Designing a minibinder against a MazG-like nucleotide pyrophosphohydrolase

A helical protein surface that mixes greasy side chains with charged and polar ones poses a chemical problem: a binder must cover the greasy parts without leaving buried polar groups unpartnered. Here that surface belongs to a MazG-like nucleotide pyrophosphohydrolase from Caudoviricetes, and the binder has 84 residues. All structures and binding changes are computed, not measured.

Target sequence: MSVFTDVQKFHDAAEVERPSGPVVHPIPYGVSAHQAKMVAIHLELAATSAFHASKSSPDSVALRRIRLMVEELHETIDAMIKGDLPKIADGLADCGVVNAGTADEYGIDLDAVHALVQDANMAKANPETGKFDKDPAGKIIKPEGWTAPDAAIAELVGVAA

Starting binder: MEDEEEKLLAKLVAEQLEEAIEAAPKLVPEDPDESEIESTEEYMEKAIRTAKKFIELNPGNSDEVRELLKQAEEALKEFREKYN

Backbone model:
Amino acid sequence: MSVFTDVQKFHDAAEVERPSGPVVHPIPYGVSAHQAKMVAIHLELAATSAFHASKSSPDSVALRRIRLMVEELHETIDAMIKGDLPKIADGLADCGVVNAGTADEYGIDLDAVHALVQDANMAKANPETGKFDKDPAGKIIKPEGWTAPDAAIAELVGVAA
Amino acid sequence: MEDEEEKLLAKLVAEQLEEAIEAAPKLVPEDPDESEIESTEEYMEKAIRTAKKFIELNPGNSDEVRELLKQAEEALKEFREKYN
Repeated sequence: MSVFTDVQKFHDAAEVERPSGPVVHPIPYGVSAHQAKMVAIHLELAATSAFHASKSSPDSVALRRIRLMVEELHETIDAMIKGDLPKIADGLADCGVVNAGTADEYGIDLDAVHALVQDANMAKANPETGKFDKDPAGKIIKPEGWTAPDAAIAELVGVAA
Repeated sequence: MEDEEEKLLAKLVAEQLEEAIEAAPKLVPEDPDESEIESTEEYMEKAIRTAKKFIELNPGNSDEVRELLKQAEEALKEFREKYN
């Protein structure tokens, strides 16, 4: 079972429609091409700052991981703004690789943490329908007795240290 | 208003250009590491590239960025001449 297929199960329970195949979203995302490009500039500034900080402290694993995460996010979002579907797909995969690499260098068993998050998310589903119940604003309603995964995650990563 | 957002972003771009301009004189004057030279040059290049994108998107709110861009381009030229 992969993170991606688990997210698909979550989206099915949330009744989120998915396209039948890959789609390129228009640029802009229906609101403002200018605002989308301004967001991209903010991310580029952050990526450049992370690059500088990491190179100024080359022994810092944390700064290198921050740099890699910000750089890949910027590249992926830039591809989304430009509507470059192959680069969007590549960027999404690379974000996953960089995210897992960060977990590995932090000693975090990401698969185990993901399982806790997924279990908590799917526990919100109505057992009779298999779907999430929603309030009038469209927000998922947490059933009585539902617990966030925070304590289980804290135990997992604190014990592993 | 978008004008206020553009002015705020202009300040951030200007600040990064100022930091990039100052990166060259902060290197050890006599014998910096090749890695330090390369990363400093790349930092200056990145800041300049961002400023050019900002100016293109925000021509009406870019006077300070335009001035600092000229200074950053001169600083990069001098940096390259010094560390050829």

At the start, the binder's first two helices lie against a helical stretch of the target from His34 to Lys55. Each step makes its swaps in the binder and is compared with the best design so far.

1. How would you characterise the effect of Val13→Ala with Glu42→Leu on binding? Result: Unfavourable; predicted binding suffers. In the starting binder, Val13 in helix 1 rests against the target's Leu45, and Glu42 in helix 2 against its Phe51. The variant has no reliable bound structure. Alanine may leave a gap beside Leu45, but either swap could be responsible, and both are dropped.

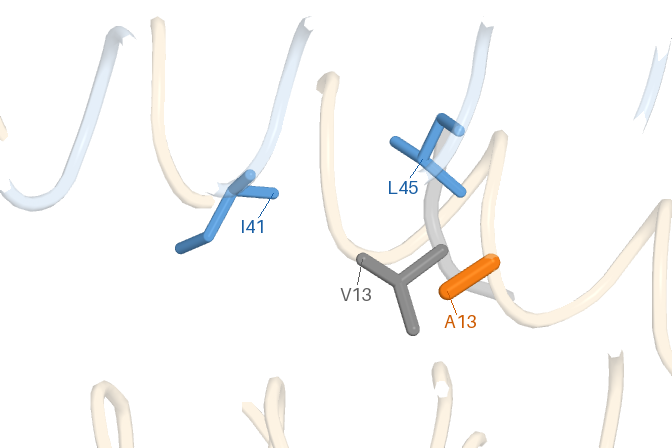
Val13→Ala near the target's Ile41 and Leu45, with the old side chain gray, the new one orange and target residues blue. Each close-up shows one of several predicted models, with close polar atoms joined by dashes; the text follows the consensus of the predictions, so the two can differ.

2. Is Glu6→Gln with Leu57→Met positive, negative or null for affinity? Result: Negative, by prediction. The binder's Glu6 hydrogen-bonds to the target's His34 and lies against Met38, while its Leu57 meets the target's Lys37 and Ile41. With a charge removed and a branched side chain made more flexible, no convincing complex emerges. The effects cannot be separated, and neither swap stays.

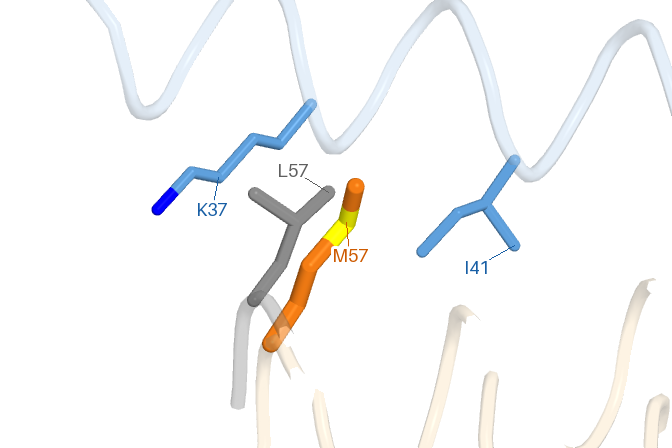
Leu57→Met near the target's Lys37 and Ile41.

3. How does Ser39→Asp fare against the best design so far? Result: It fares about equally in the prediction. Both side chains at this helix 2 position touch the target's Lys55. Aspartate could in principle pair with that lysine, but no salt bridge appears, and serine stays.

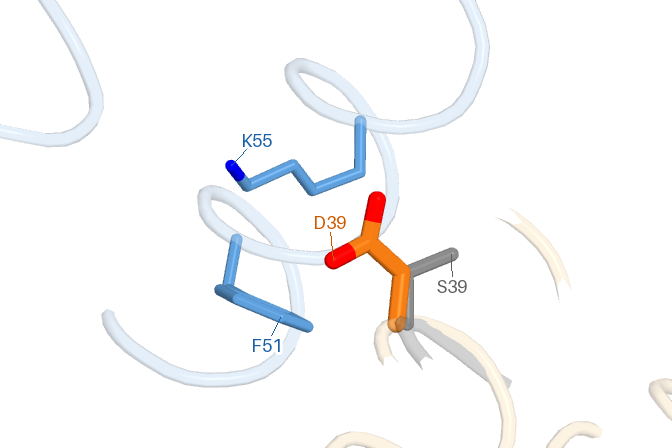
Ser39→Asp near the target's Phe51 and Lys55.

4. How would Glu5→Gln with Val13→Ala change engagement with the target? Result: Modelled engagement weakens. The binder's Glu5 had hydrogen-bonded to the target's Gln35, and Val13 had covered its Leu45; now the binder's placement is uncertain. Val13→Ala is shared with step 1, which casts suspicion on it, though it is not tested alone. Both swaps are discarded.

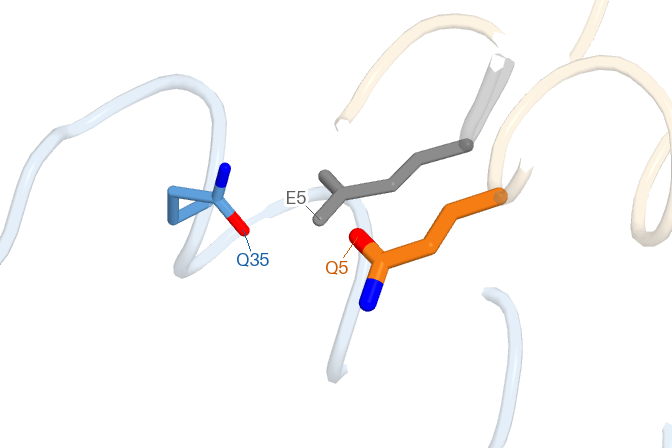
Glu5→Gln near the target's Gln35.

5. What effect does Ala47→Gln have on binding? Result: Unfavourable; computed binding suffers. Ala47, in the binder's helix 2, only grazes the target's Thr48, and the glutamine variant yields no dependable complex. A longer, polar side chain may not fit where the helices approach, so alanine remains.

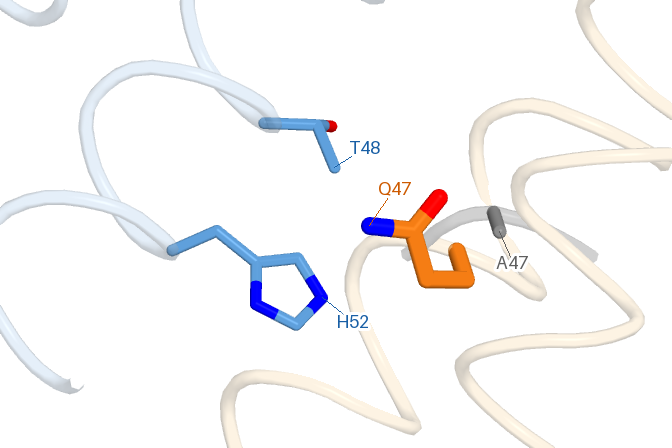
Ala47→Gln near the target's Thr48 and His52.

6. Would you rate Val13→Met positive, negative or null for affinity? Result: Negative, according to the model. The binder's valine sits against the target's Leu45, whereas methionine leaves the binding arrangement unresolved. Both are hydrophobic, so the contact probably depends on valine's compact shape, and valine is kept.

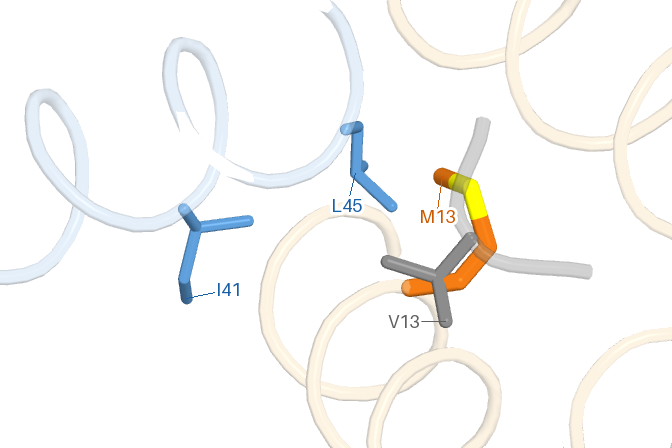
Val13→Met near the target's Ile41 and Leu45.

7. How does Arg49→Phe with Leu57→Arg compare with the best design so far? Result: It is predicted to fare worse. The binder's Arg49 only brushes the target's Glu44, while Leu57 lies against its Lys37 and Ile41. The variant has no trustworthy fit. Arginine would bring positive charge beside a lysine and a greasy isoleucine, but the phenylalanine could also be at fault. Neither is retained.

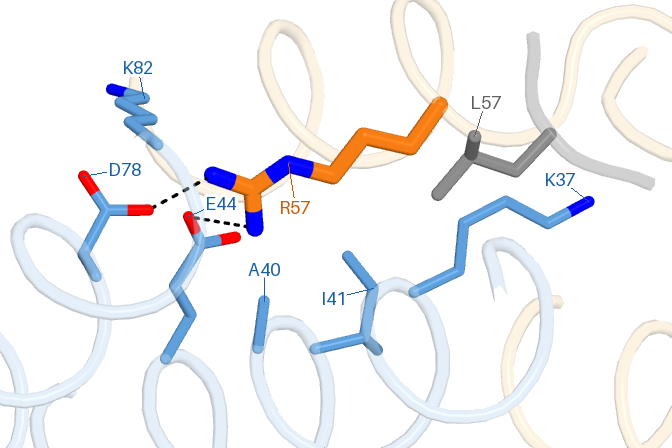
Leu57→Arg with nearby target residues, including Lys37, Ile41 and Glu44.

8. What would Asn58→Ala do to engagement with the target? Result: Predicted engagement strengthens greatly. Asn58, in the loop after helix 2, only skims the target's His34 and Met38, and alanine makes no lasting contact. Elsewhere, the binder's Glu2 gains a hydrogen bond and packing with His34, and its Leu57 also reaches that histidine. Trimming the asparagine may let this end of the binder settle closer. The swap is carried forward.

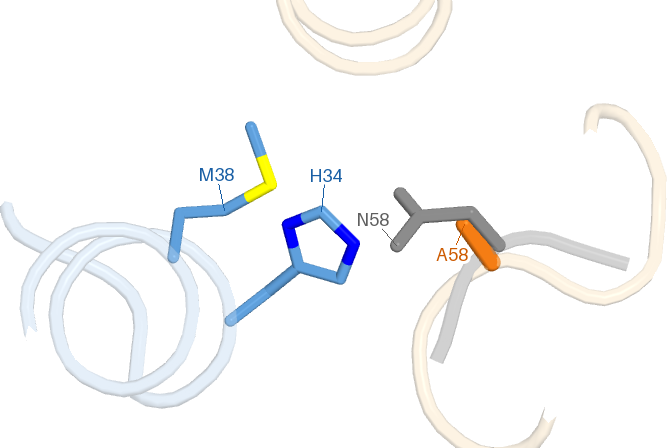
Asn58→Ala near the target's His34 and Met38.

9. How would you characterise the effect of Tyr43→His on binding? Result: Unfavourable; modelled binding suffers. Tyr43, in the binder's helix 2, now spans the target's Thr48, Phe51 and His52. Histidine reaches only His52, and the binder's Glu2 loses its hydrogen bond to the target's His34. The smaller, more polar ring seems to cover this patch poorly, and is not adopted.

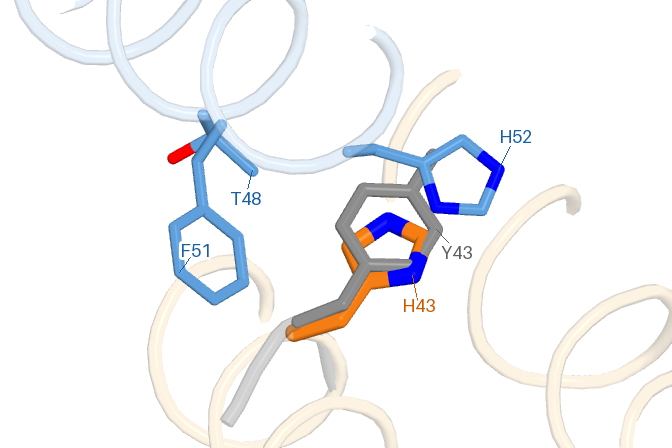
Tyr43→His near the target's Thr48, Phe51 and His52.

10. Is Gln16→Ile positive, negative or null for affinity? Result: Strongly negative, by prediction. Gln16, in the binder's helix 1, hydrogen-bonds to the target's Ser49 and the backbone of Leu45, while lying against Leu45 and Thr48. Isoleucine's side chain cannot make such bonds, which probably explains why no reliable complex is found. Glutamine stays.

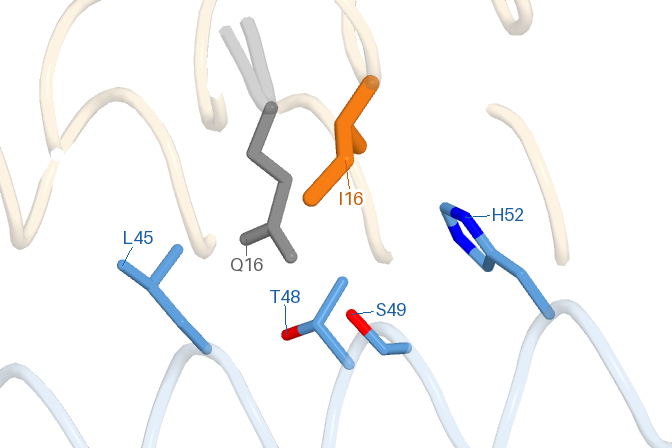
Gln16→Ile near the target's Leu45, Thr48, Ser49 and His52.

11. How does Tyr43→Phe fare against the best design so far? Result: It fares better in the prediction. Phenylalanine keeps tyrosine's contacts with the target's Thr48, Phe51 and His52. The hydroxyl had no hydrogen-bond partner on the target, so removing it may spare the cost of burying a polar group while preserving the broad ring that histidine lacks. The swap joins Ala58 in the design.

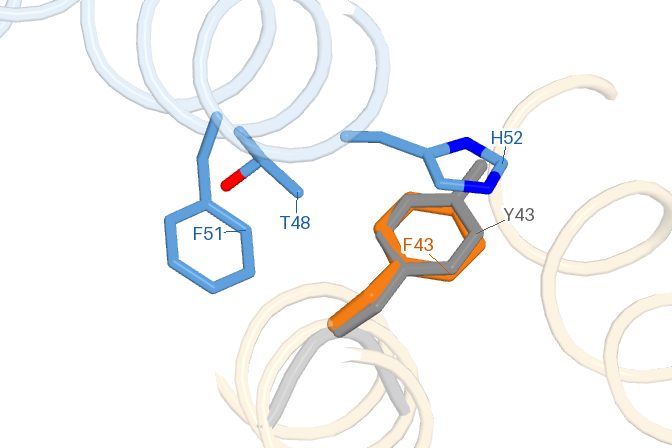
Tyr43→Phe near the target's Thr48, Phe51 and His52.

12. How would Glu56→Asp with Lys82→His change engagement with the target? Result: Computed engagement strengthens. Neither binder position, in helices 2 and 3 respectively, touches the target consistently before or after. The contacts do not explain the gain, and neither swap can be credited alone. Both are carried forward.

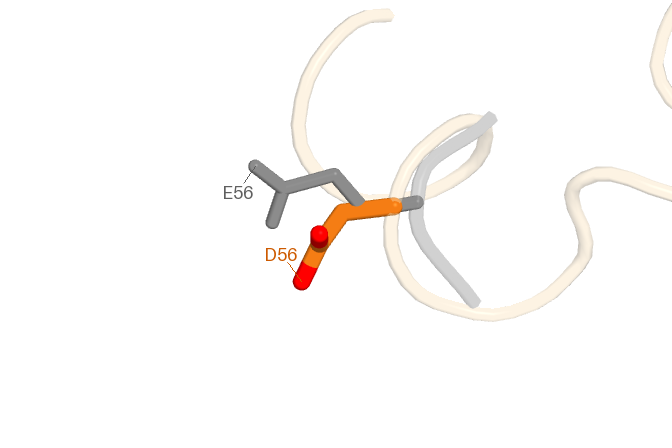
Glu56→Asp, with no target residue close enough to be drawn.

13. What effect does Glu5→His have on binding? Result: Very unfavourable; predicted binding suffers badly. By now the binder's Glu5 only grazes the target's Gln35 and Met38. Histidine instead touches and hydrogen-bonds to His52, at the other end of the site, suggesting that the binder has repositioned. The binder's Phe43 loses the target's Phe51, and its Thr50 no longer presses against Glu44. The swap is dropped.

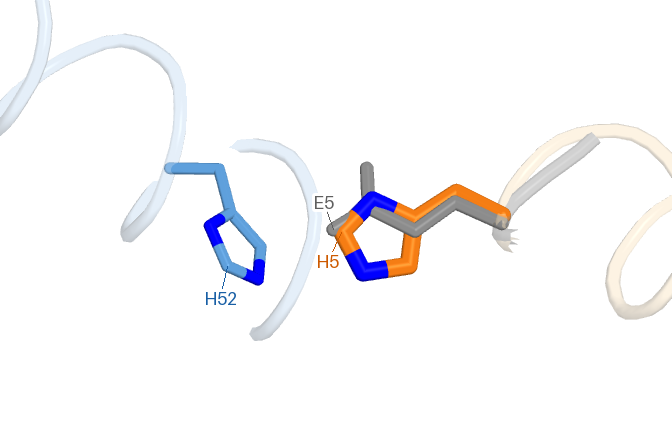
Glu5→His near the target's His52, with the old binder laid onto the new pose.

14. Would you rate Glu2→Ile with Asp33→Thr positive, negative or null for affinity? Result: Null, most likely, on the model's evidence. The binder's Glu2 hydrogen-bonds to the target's His34; isoleucine gives up that bond but touches both His34 and Val31. Binder loop position 33 has no lasting target contact either way. Added packing may offset the lost bond, and neither swap is kept.

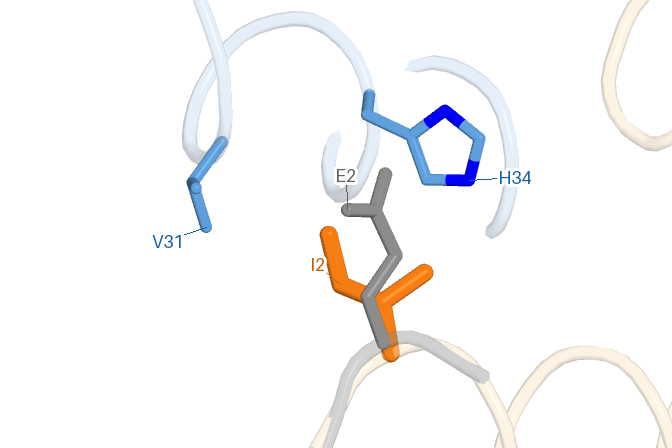
Glu2→Ile near the target's Val31 and His34.

15. How does Gln16→Val with Glu42→Met compare with the best design so far? Result: It is predicted to fare far worse. Valine cannot reproduce the binder's Gln16 hydrogen bonds to the target's Leu45 and Ser49, and methionine replaces a glutamate resting on the target's Phe51. No credible complex results. Step 10 makes the loss of glutamine a plausible cause, though methionine's share is unknown. Both are discarded.

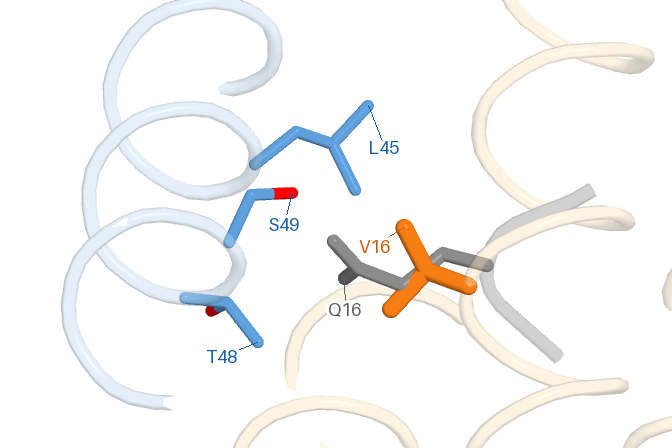
Gln16→Val near the target's Leu45, Thr48 and Ser49.

16. What would Lys53→Ile do to engagement with the target? Result: Modelled engagement weakens sharply. Lys53, in the binder's helix 2, lies along the target's Glu44 and forms a salt bridge with it. With isoleucine, the binder finds no dependable position, probably because a short hydrocarbon offers the carboxylate no partner. Lysine remains.

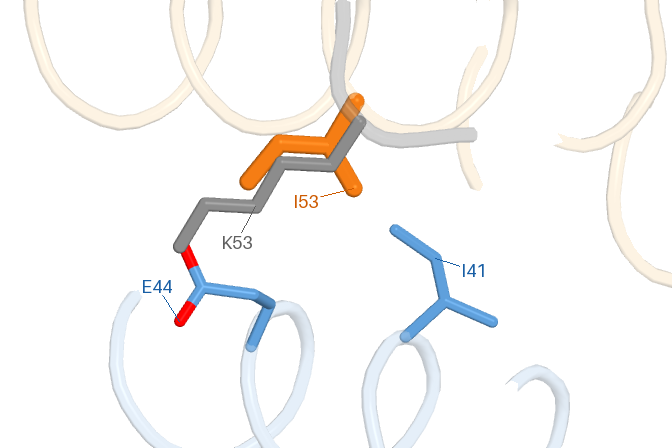
Lys53→Ile near the target's Ile41 and Glu44.

17. How would you characterise the effect of Lys53→Tyr on binding? Result: Very unfavourable; computed binding suffers greatly. Tyrosine rests against the target's Ile41, but the packing and salt bridge with its Glu44 are gone. Taken with step 16, this suggests that hydrophobic contact cannot replace the charge pair. The swap is not adopted.

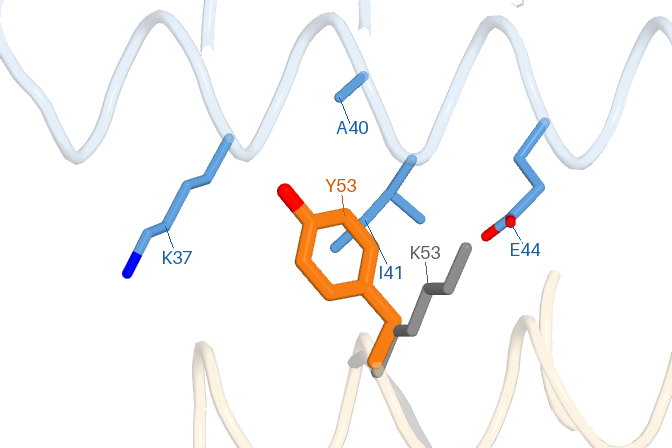
Lys53→Tyr near the target's Lys37, Ala40, Ile41 and Glu44.

18. Is Val13→Leu positive, negative or null for affinity? Result: Negative, by prediction. Leucine still touches the target's Leu45, but the binder's Gln16 and Thr50 stop packing against that residue, and its Phe54 loses the target's Ile41. Like methionine, leucine may be too long here, propping the surfaces apart. Valine stays.

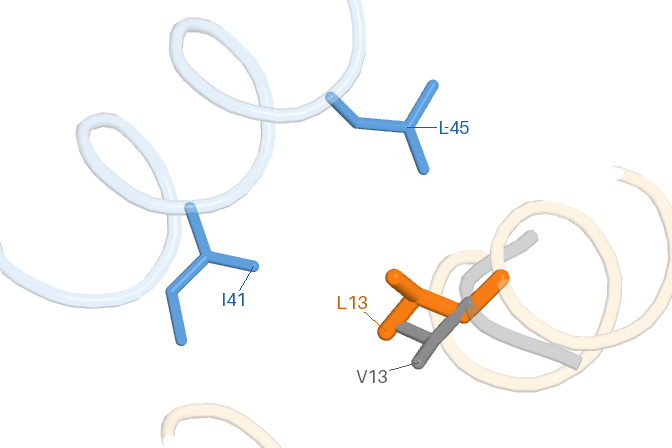
Val13→Leu near the target's Ile41 and Leu45.

The best design overall comes from step 12 and carries Tyr43→Phe, Glu56→Asp, Asn58→Ala and Lys82→His. It is predicted to bind far better than the starting binder, with a confidently modelled interface.

Final binder: MEDEEEKLLAKLVAEQLEEAIEAAPKLVPEDPDESEIESTEEFMEKAIRTAKKFIDLAPGNSDEVRELLKQAEEALKEFREHYN

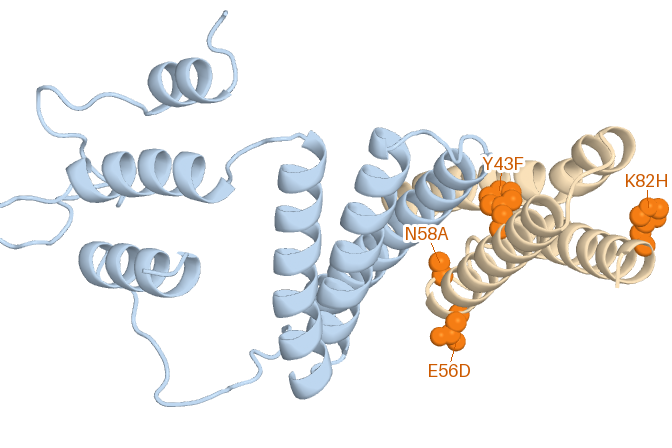
The final complex, with the target pale blue, the binder pale orange and side chains that differ from the start as orange spheres.

The predictions favour a closely fitted hydrophobic centre with specific polar partners. The binder's Leu9, Val13, Phe54 and Leu57 together cover the target's Met38, Ile41 and Leu45, with compact valine preferred at position 13. Binder position 43 favours phenylalanine's nonpolar ring against the target's Thr48, Phe51 and His52. The binder's Gln16 supplies hydrogen bonds to the target's Ser49 and Leu45 backbone, its Lys53 and Thr50 partner the target's Glu44, and its Glu2 and Glu6 engage the target's His34, although position 2 appears tolerant.

The predictions also favour small alanines at binder positions 47 and 58. They argue against longer side chains at 13, histidine at 5 or 43, and above all trading Gln16 or Lys53 for hydrophobic residues.